The target is cyclopropane-fatty-acyl-phospholipid synthase from Pseudoalteromonas sp. BSi20652, possibly a single domain of it.

Target sequence: MDKVSSLNCEQSTSWLTSTYKKLVIKAFSTIETGQIVLIEGNERIVFGDELSDLKATITVNDKAMYKAFALSGSVGAGEAYILGYWSCDNLTSFIEIFAINEKQLDEFEKNLHSLVISHTASII

Starting minibinder sequence: NDDDDAAESARLTAIYVILQAYKDIREYEKELLRLAEKNPKLRRRIRSAFRRLYKHIGILLDDPDKLDEVEPQADDVFEDIQKLAKEALAQ

Predicted starting complex, target first:
Amino acid sequence: MDKVSSLNCEQSTSWLTSTYKKLVIKAFSTIETGQIVLIEGNERIVFGDELSDLKATITVNDKAMYKAFALSGSVGAGEAYILGYWSCDNLTSFIEIFAINEKQLDEFEKNLHSLVISHTASII
Amino acid sequence: NDDDDAAESARLTAIYVILQAYKDIREYEKELLRLAEKNPKLRRRIRSAFRRLYKHIGILLDDPDKLDEVEPQADDVFEDIQKLAKEALAQ
């Protein structure tokens, strides 16, 4: 196994793009109700309840979407959509899924920020 | 107010992303140096390129508001690192 490829660094010219993507995938992994399918090229990832009738398939057209989602949440997602960085087969379902899972997504964000505050205080 | 909260949230998330990328970058450097174990010239070039990337990471951790300004500069360095990675894989 090529360890360089397993770090995902070889496939990108942006040192932060891989990390933005990892963060978005971690956030989407908190989805419990509904189903999100994420498609980027030949890669397909399913989040949530695979048996759910409430489903949205999103397609990544530009990796800049990941920075927008990661740093700016719903506002960034909306701006990235307008710019064409991602598309969705059922935007109404996408919005509903994220609204239903709002508690899990908020908890993820709070935990992430708590780690930053604690880690920064320890290292500095 | 909500605008100040949104800006602070984005700042904290940026710090998280920078710190996670830094951890991945340290492991990446170790692996590239291992691949280039028998090539001292390539090892020196690898270490030099990563030192430049660490300088940019330091600037961002000191002032995360500079993310949009500094990220493209760090990307240029990272592109150089990816070329060195191809050389190291050929060892």

All structures and outcomes here are model predictions, and none comes from an experiment.

The first step is Leu19→Arg; relative to the starting design, predicted binding improves greatly. Leu19, on binder helix 1, has no lasting contact with the target. Arginine hydrogen-bonds to the backbone of target Val116 and to Thr120, and lies against His119. Its reach and hydrogen-bond donors probably explain the gain, which comes despite a lost hydrogen bond between binder Glu71 and target Tyr20. This variant becomes the template, the design on which further edits are made.

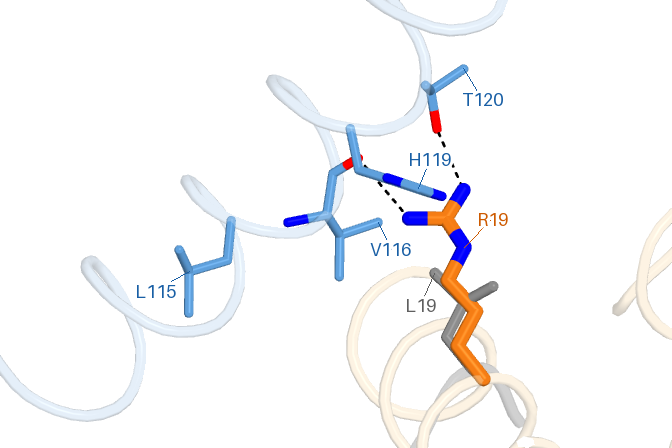
Leu19→Arg beside target Val116, His119 and Thr120, with the old side chain gray, the new one orange and target residues blue. Only one of the repeated predictions is pictured each time, with dashes for its possible hydrogen bonds; the description keeps to bonds found in a majority of the models.

The binder with Ala10→Ser/Leu12→Lys/Ile57→Leu/Phe78→Leu is predicted to underperform the template by a wide margin. It cannot be placed reliably on the target, so only the old contacts are known. Ala10 grazes target Leu71, Leu12 rests on target His113 and Ile117, Ile57 meets target Trp15, and Phe78 covers the target loop from Ser12 to Trp15. Adding a charge at position 12 or removing the ring at 78 could each be costly, but this step cannot separate the edits. The template stays.

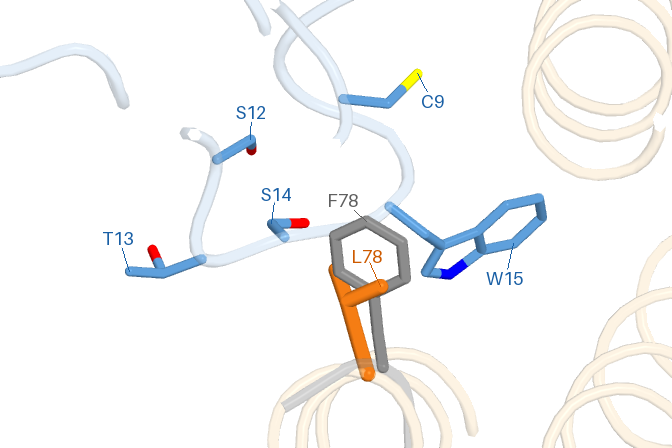
Phe78→Leu, laid onto the template's pose, beside target Cys9 and Ser12 through Trp15.

Variant Arg19→Gly is annotated as affinity-lowering in the prediction. Glycine keeps none of the arginine's contacts with target Val116, His119 and Thr120. Like the original leucine, it has no side-chain donor, which supports the idea that polar reach matters here. Arg19 is retained.

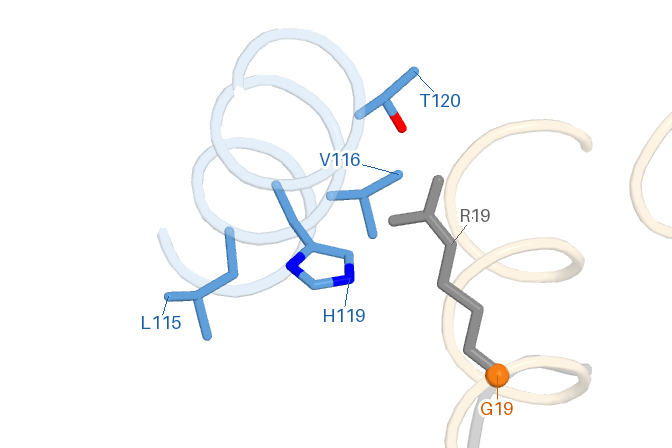
Arg19→Gly beside target Leu115, Val116, His119 and Thr120.

Ala21→Gly is expected to improve binding. On helix 1, the alanine presses against target Trp15, whereas glycine only brushes Trp15, Leu16 and Thr19. Nearby, binder Val17 gains contact with target Leu16 and binder Glu71 recovers its hydrogen bond to target Tyr20, while the Leu60 contact with target Trp15 and the Glu71 contact with target Leu16 fade. Glycine usually costs helix stability, but removing the methyl group may let the surfaces settle together more comfortably. Gly21 joins Arg19 in the template.

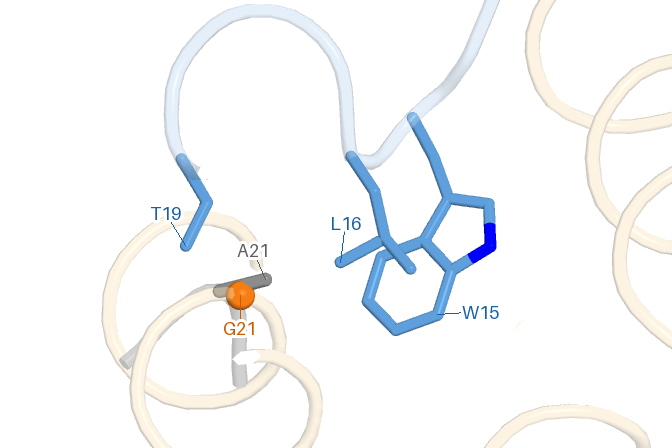
Ala21→Gly beside target Trp15, Leu16 and Thr19.

The modelled grip of the Ile57→Leu variant on the target loosens sharply. Both side chains reach from helix 2 to target Trp15, so the contacts do not explain the loss. The isomers branch at different carbons, and the fit around the indole ring may depend on that shape. This edit could also account for the earlier combination that contained it. Ile57 stays.

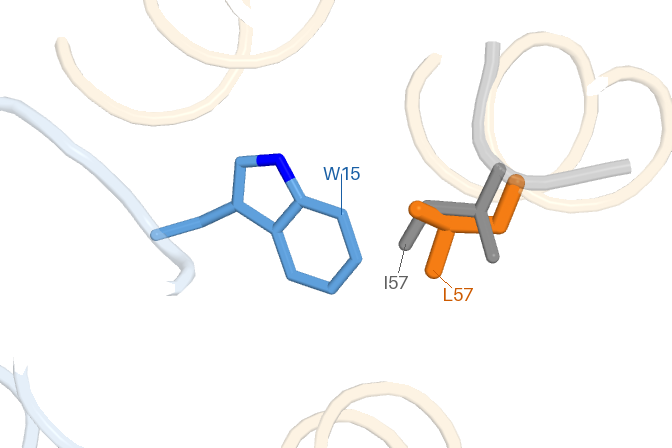
Ile57→Leu beside target Trp15.

Once Arg34→Ser is in the sequence, predicted affinity is about the same. Neither residue at this helix 1 position engages the target, so the lost charge and length appear to matter little. The edit is not carried forward.

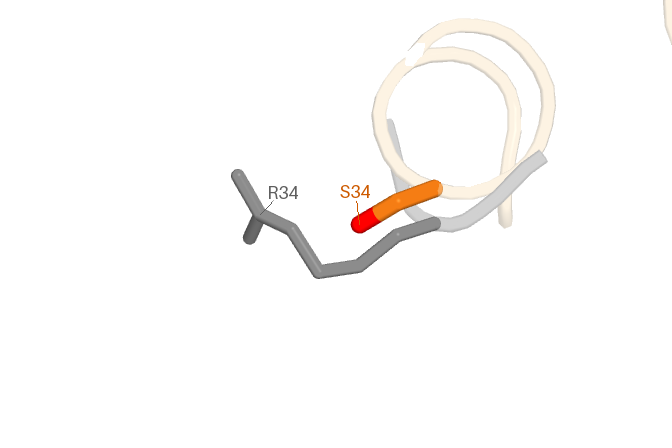
Arg34→Ser, with no target residue close enough to be drawn.

The next entry is Gln73→Arg; relative to the template, computed binding persists essentially unchanged. This helix 3 position makes no sustained target contact before or after, so the added charge has no evident partner. The template keeps Gln73.

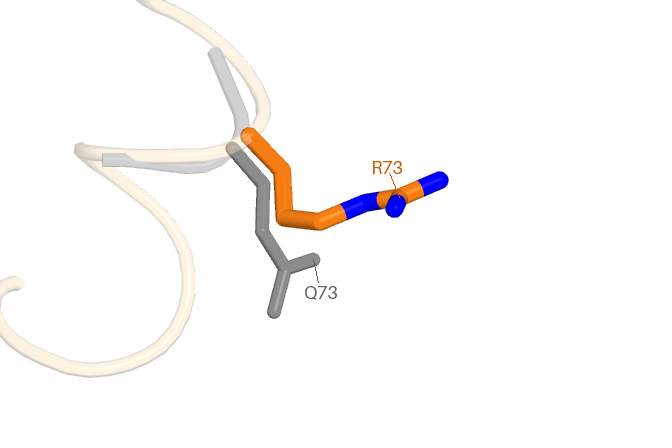
Gln73→Arg, with no target residue within drawing range.

The binder with Thr13→Ile/Arg19→Leu/Gly21→Ser/Asp76→Glu falls far short of the template in predicted binding. Ile13 trades a hydrogen bond to target His113 for contact with target Leu71. Leu19 touches target Ile123 but gives up the arginine's hold on Val116 and His119. Ser21 meets target Trp15 and hydrogen-bonds to Thr19, while position 76 stays off the interface. Elsewhere, binder Ser9 changes how it bonds to target His113, and binder Glu71 regains target Leu16. Undoing both earlier gains is a plausible cause, though no edit is isolated. None is kept.

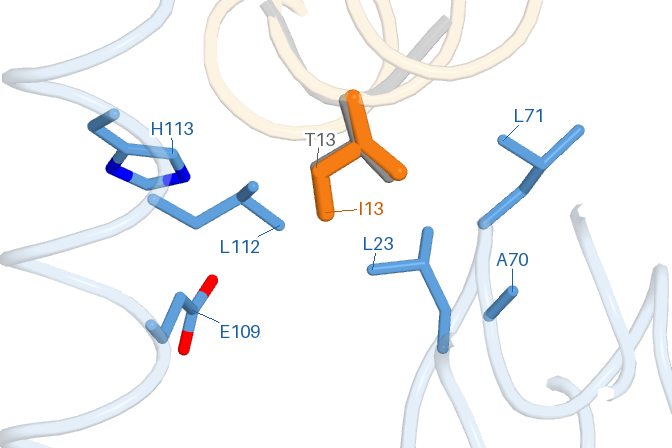
Thr13→Ile beside target Leu23, Ala70, Leu71, Glu109, Leu112 and His113.

Variant Ile15→Thr is annotated as roughly affinity-preserving by the model. Both side chains sit on helix 1 against target Val116. Threonine is smaller and more polar but shares isoleucine's β-branch, which seems sufficient for this contact. The template is unchanged.

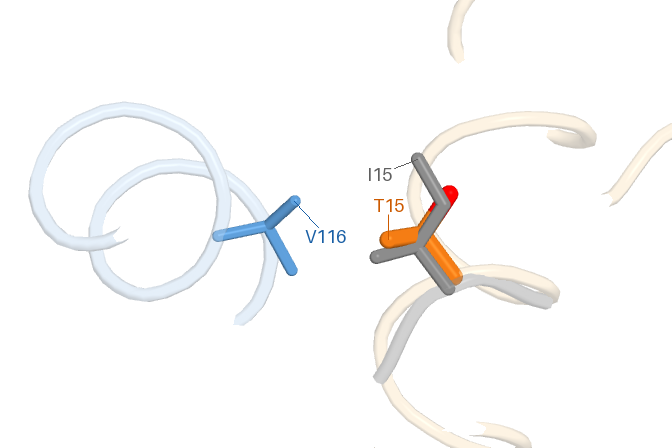
Ile15→Thr beside target Val116.

Asp75→Ile is expected to weaken binding severely. From helix 3, the aspartate lies against target Ser14 and hydrogen-bonds both to it and to the backbone of Trp15. The variant has no dependable bound structure. Isoleucine cannot accept hydrogen bonds, so it probably leaves the polar groups of this target loop without a partner. Asp75 stays.

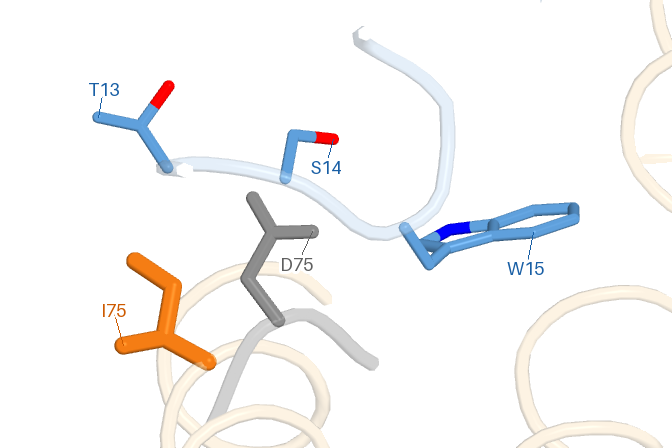
Asp75→Ile, laid onto the template's pose, beside target Thr13, Ser14 and Trp15.

The predicted grip of the Ala74→Gly variant loosens markedly. Ala74, also on helix 3, sets its methyl group against target Trp15, and without it the model finds no convincing placement. Glycine may leave a gap beside the ring, make the helix more flexible, or both. The substitution favored at position 21 thus does not transfer to this side of the tryptophan, and Ala74 is kept.

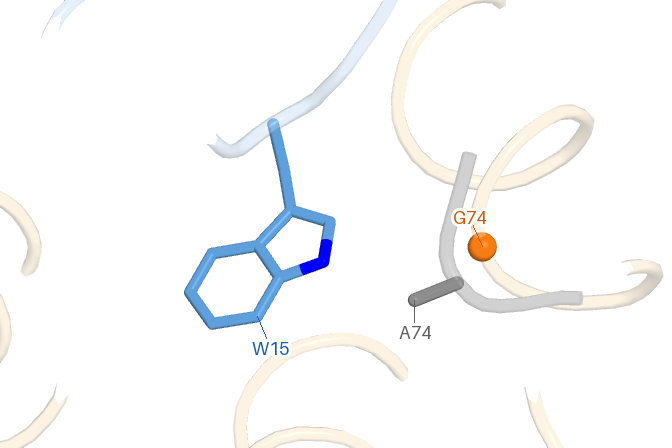
Ala74→Gly, laid onto the template's pose, beside target Trp15.

With Val17→Tyr in the sequence, computed affinity is much lower. The valine on helix 1 nestles among target Leu16, Thr19 and Tyr20, while the variant's binding mode is uncertain. A phenol ring is probably too large for a space that suits a compact hydrophobic residue. Val17 remains.

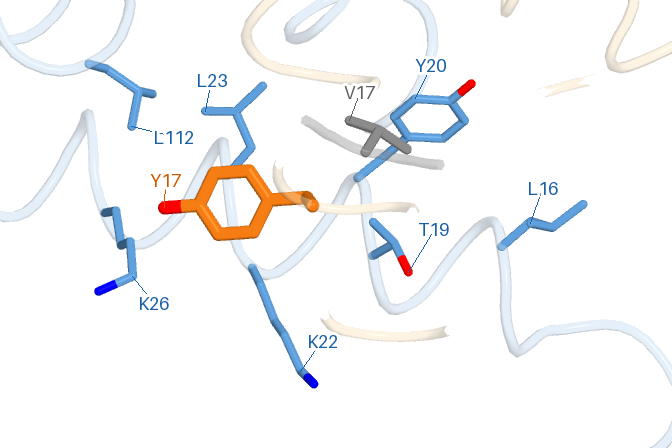
Val17→Tyr among target Leu16, Thr19, Tyr20 and their neighbors.

For Leu12→Ile, modelled binding holds at about the template's level. Leucine reaches from helix 1 to target His113, Val116 and Ile117, and isoleucine keeps His113 and Val116. This patch appears to accept either isomer, unlike the site at binder position 57. The template keeps Leu12.

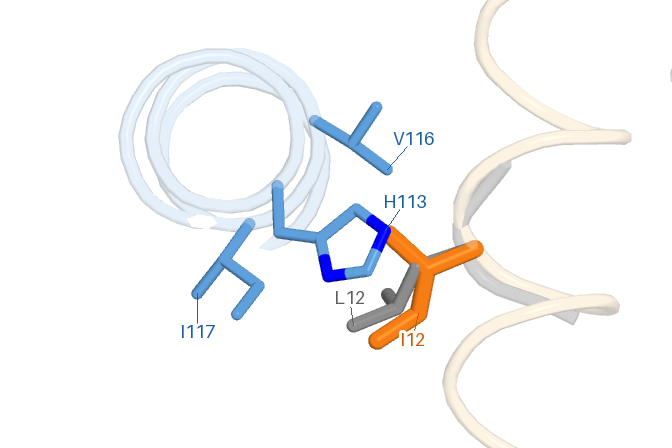
Leu12→Ile beside target His113, Val116 and Ile117.

The binder with Ile57→Ser is predicted to underperform the template badly. A small hydroxyl side chain replaces the hydrocarbon that meets target Trp15, and no reliable complex emerges. Taken with the leucine variant, this suggests that the position needs both hydrophobic bulk and isoleucine's particular shape. Ile57 again stays.

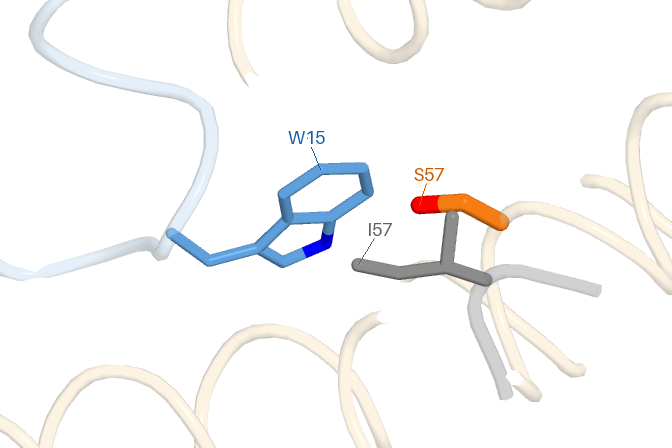
Ile57→Ser, laid onto the template's pose, beside target Trp15.

Variant Ser9→Val/Ala14→Phe/Arg19→Tyr/Leu32→Ser is annotated as strongly affinity-lowering in the calculation, and its position on the target is unresolved. All of these edits lie on helix 1. In the template, Ser9 hydrogen-bonds to target Glu109 and His113, Ala14 skims target Leu71, Arg19 holds target Val116 and His119, and Leu32 has no regular partner. Lost polar contacts and crowding by the new rings are both possible causes, but their shares are unknown. The template stands.

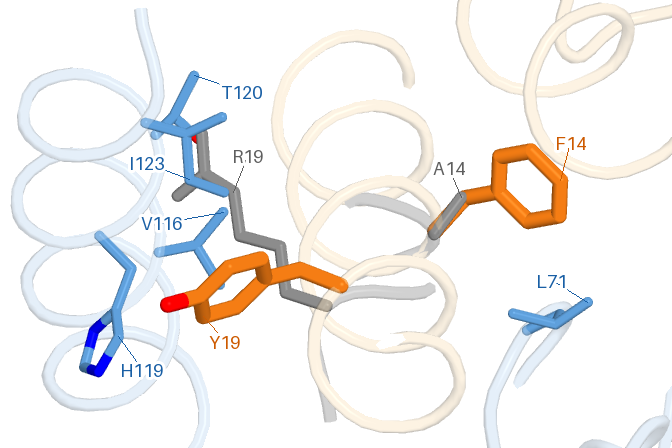
Arg19→Tyr and Ala14→Phe beside target Leu71, Val116, His119, Thr120 and Ile123.

Tyr28→Asn is expected to leave binding about as it is. Asparagine, on helix 1, keeps the tyrosine's contact with target Leu7. Binder Glu31, Leu32 and Glu71 also pick up contacts with target Val4, Leu7 and Ser14, respectively. The aromatic ring seems dispensable, or these small adjustments offset its loss. The edit is not adopted.

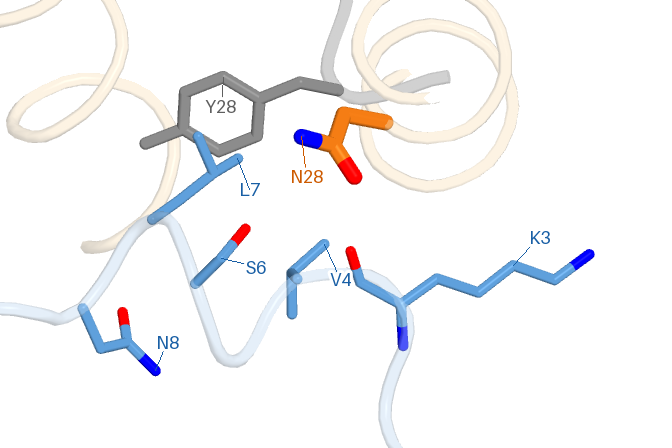
Tyr28→Asn beside target Lys3, Val4, Ser6, Leu7 and Asn8.

The computed grip of the Phe78→Val variant loosens greatly. Phenylalanine spreads from helix 3 across target Ser14 and Trp15, whereas valine only just reaches Trp15. The binder shifts on the target, and its Val17 loses contact with target Leu16. The broad ring probably helps seat the whole binder, an idea consistent with the earlier combination containing Leu78. Phe78 is retained.

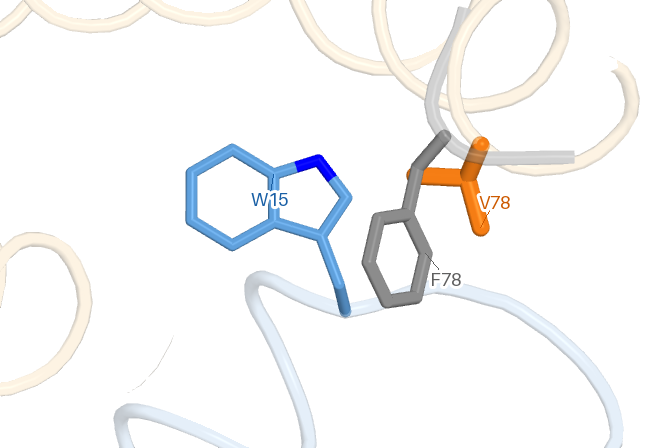
Phe78→Val beside target Trp15, with the old binder laid onto the new pose.

Once Ser9→Thr/Ile15→Val/Tyr28→Phe/Leu60→Phe is in the sequence, predicted affinity is far lower. The model cannot settle on a bound arrangement. Beforehand, Ser9 bonds to target Glu109 and His113, Ile15 meets target Val116, Tyr28 meets target Leu7, and Leu60 on helix 2 lightly touches target Trp15. Positions 15 and 28 have each tolerated another substitution, so suspicion leans toward the added bulk at 9 or 60, though neither is tested alone. The template is unchanged.

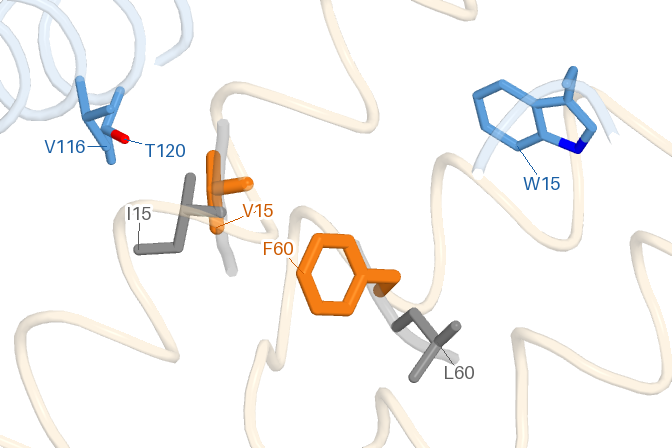
Ile15→Val and Leu60→Phe beside target Trp15, Val116 and Thr120.

The next entry is Thr13→Ala/Ile25→Ala/Arg47→Glu/Gln73→Arg; relative to the template, predicted binding improves. On helix 1, Ala13 exchanges the hydrogen bond to target His113 for contact with target Leu71, and Ala25 only grazes target Trp15 where isoleucine rested against it. Positions 47 and 73 remain off the interface, and Gln73→Arg alone makes little difference. The binder's Gly21 backbone now hydrogen-bonds to target Trp15, and Leu60 regains that residue. Meanwhile, hydrogen bonds from binder Ser9 to target His113 and from binder Glu71 to target Ser14 disappear. Smaller side chains may let helix 1 fit more closely, but no single edit can be credited. The whole set is carried forward.

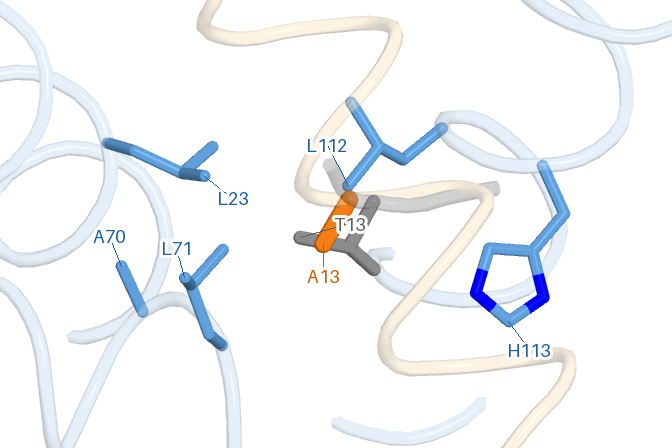
Thr13→Ala beside target Leu23, Ala70, Leu71, Leu112 and His113.

This variant is the best design of the run. It carries Thr13→Ala/Leu19→Arg/Ala21→Gly/Ile25→Ala/Arg47→Glu/Gln73→Arg, has a confidently modelled interface, and is predicted to bind far better than the start.

Final sequence: NDDDDAAESARLAAIYVIRQGYKDAREYEKELLRLAEKNPKLRRRIESAFRRLYKHIGILLDDPDKLDEVEPRADDVFEDIQKLAKEALAQ

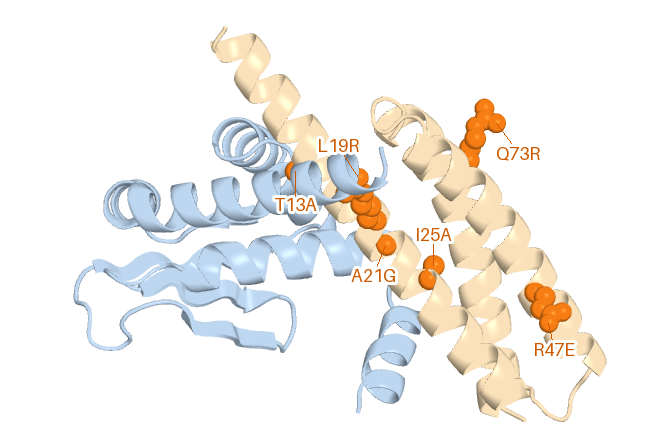
The final complex, with the target pale blue, the binder pale orange and side chains that differ from the start as orange spheres.

Above all, the predictions favor a close-fitting socket for target Trp15. On the binder, that means isoleucine at 57, alanine at 74, a broad aromatic ring at 78 and glycine at 21, with Asp75 supplying a hydrogen-bond acceptor for the loop backbone. They also favor compact Val17 against target Leu16, Thr19 and Tyr20, and a long donor, Arg19, reaching target Val116 and His119. Leucine or isoleucine serves at binder position 12, while positions 15, 28, 34 and 73 each tolerate the lone substitution tried.

Other contacts persist without being tested alone. Binder Tyr16 lies against target Leu23, Leu112 and Leu115, binder Ser9 bonds to target Glu109, binder Asp24 pairs with target Lys22, and binder Asp68 and Glu71 pair with target Lys67. The predictions argue against reshaping or shrinking binder residue 57, trimming 74 or 78, putting a large ring at 17, making 75 hydrophobic, or giving up the arginine at 19.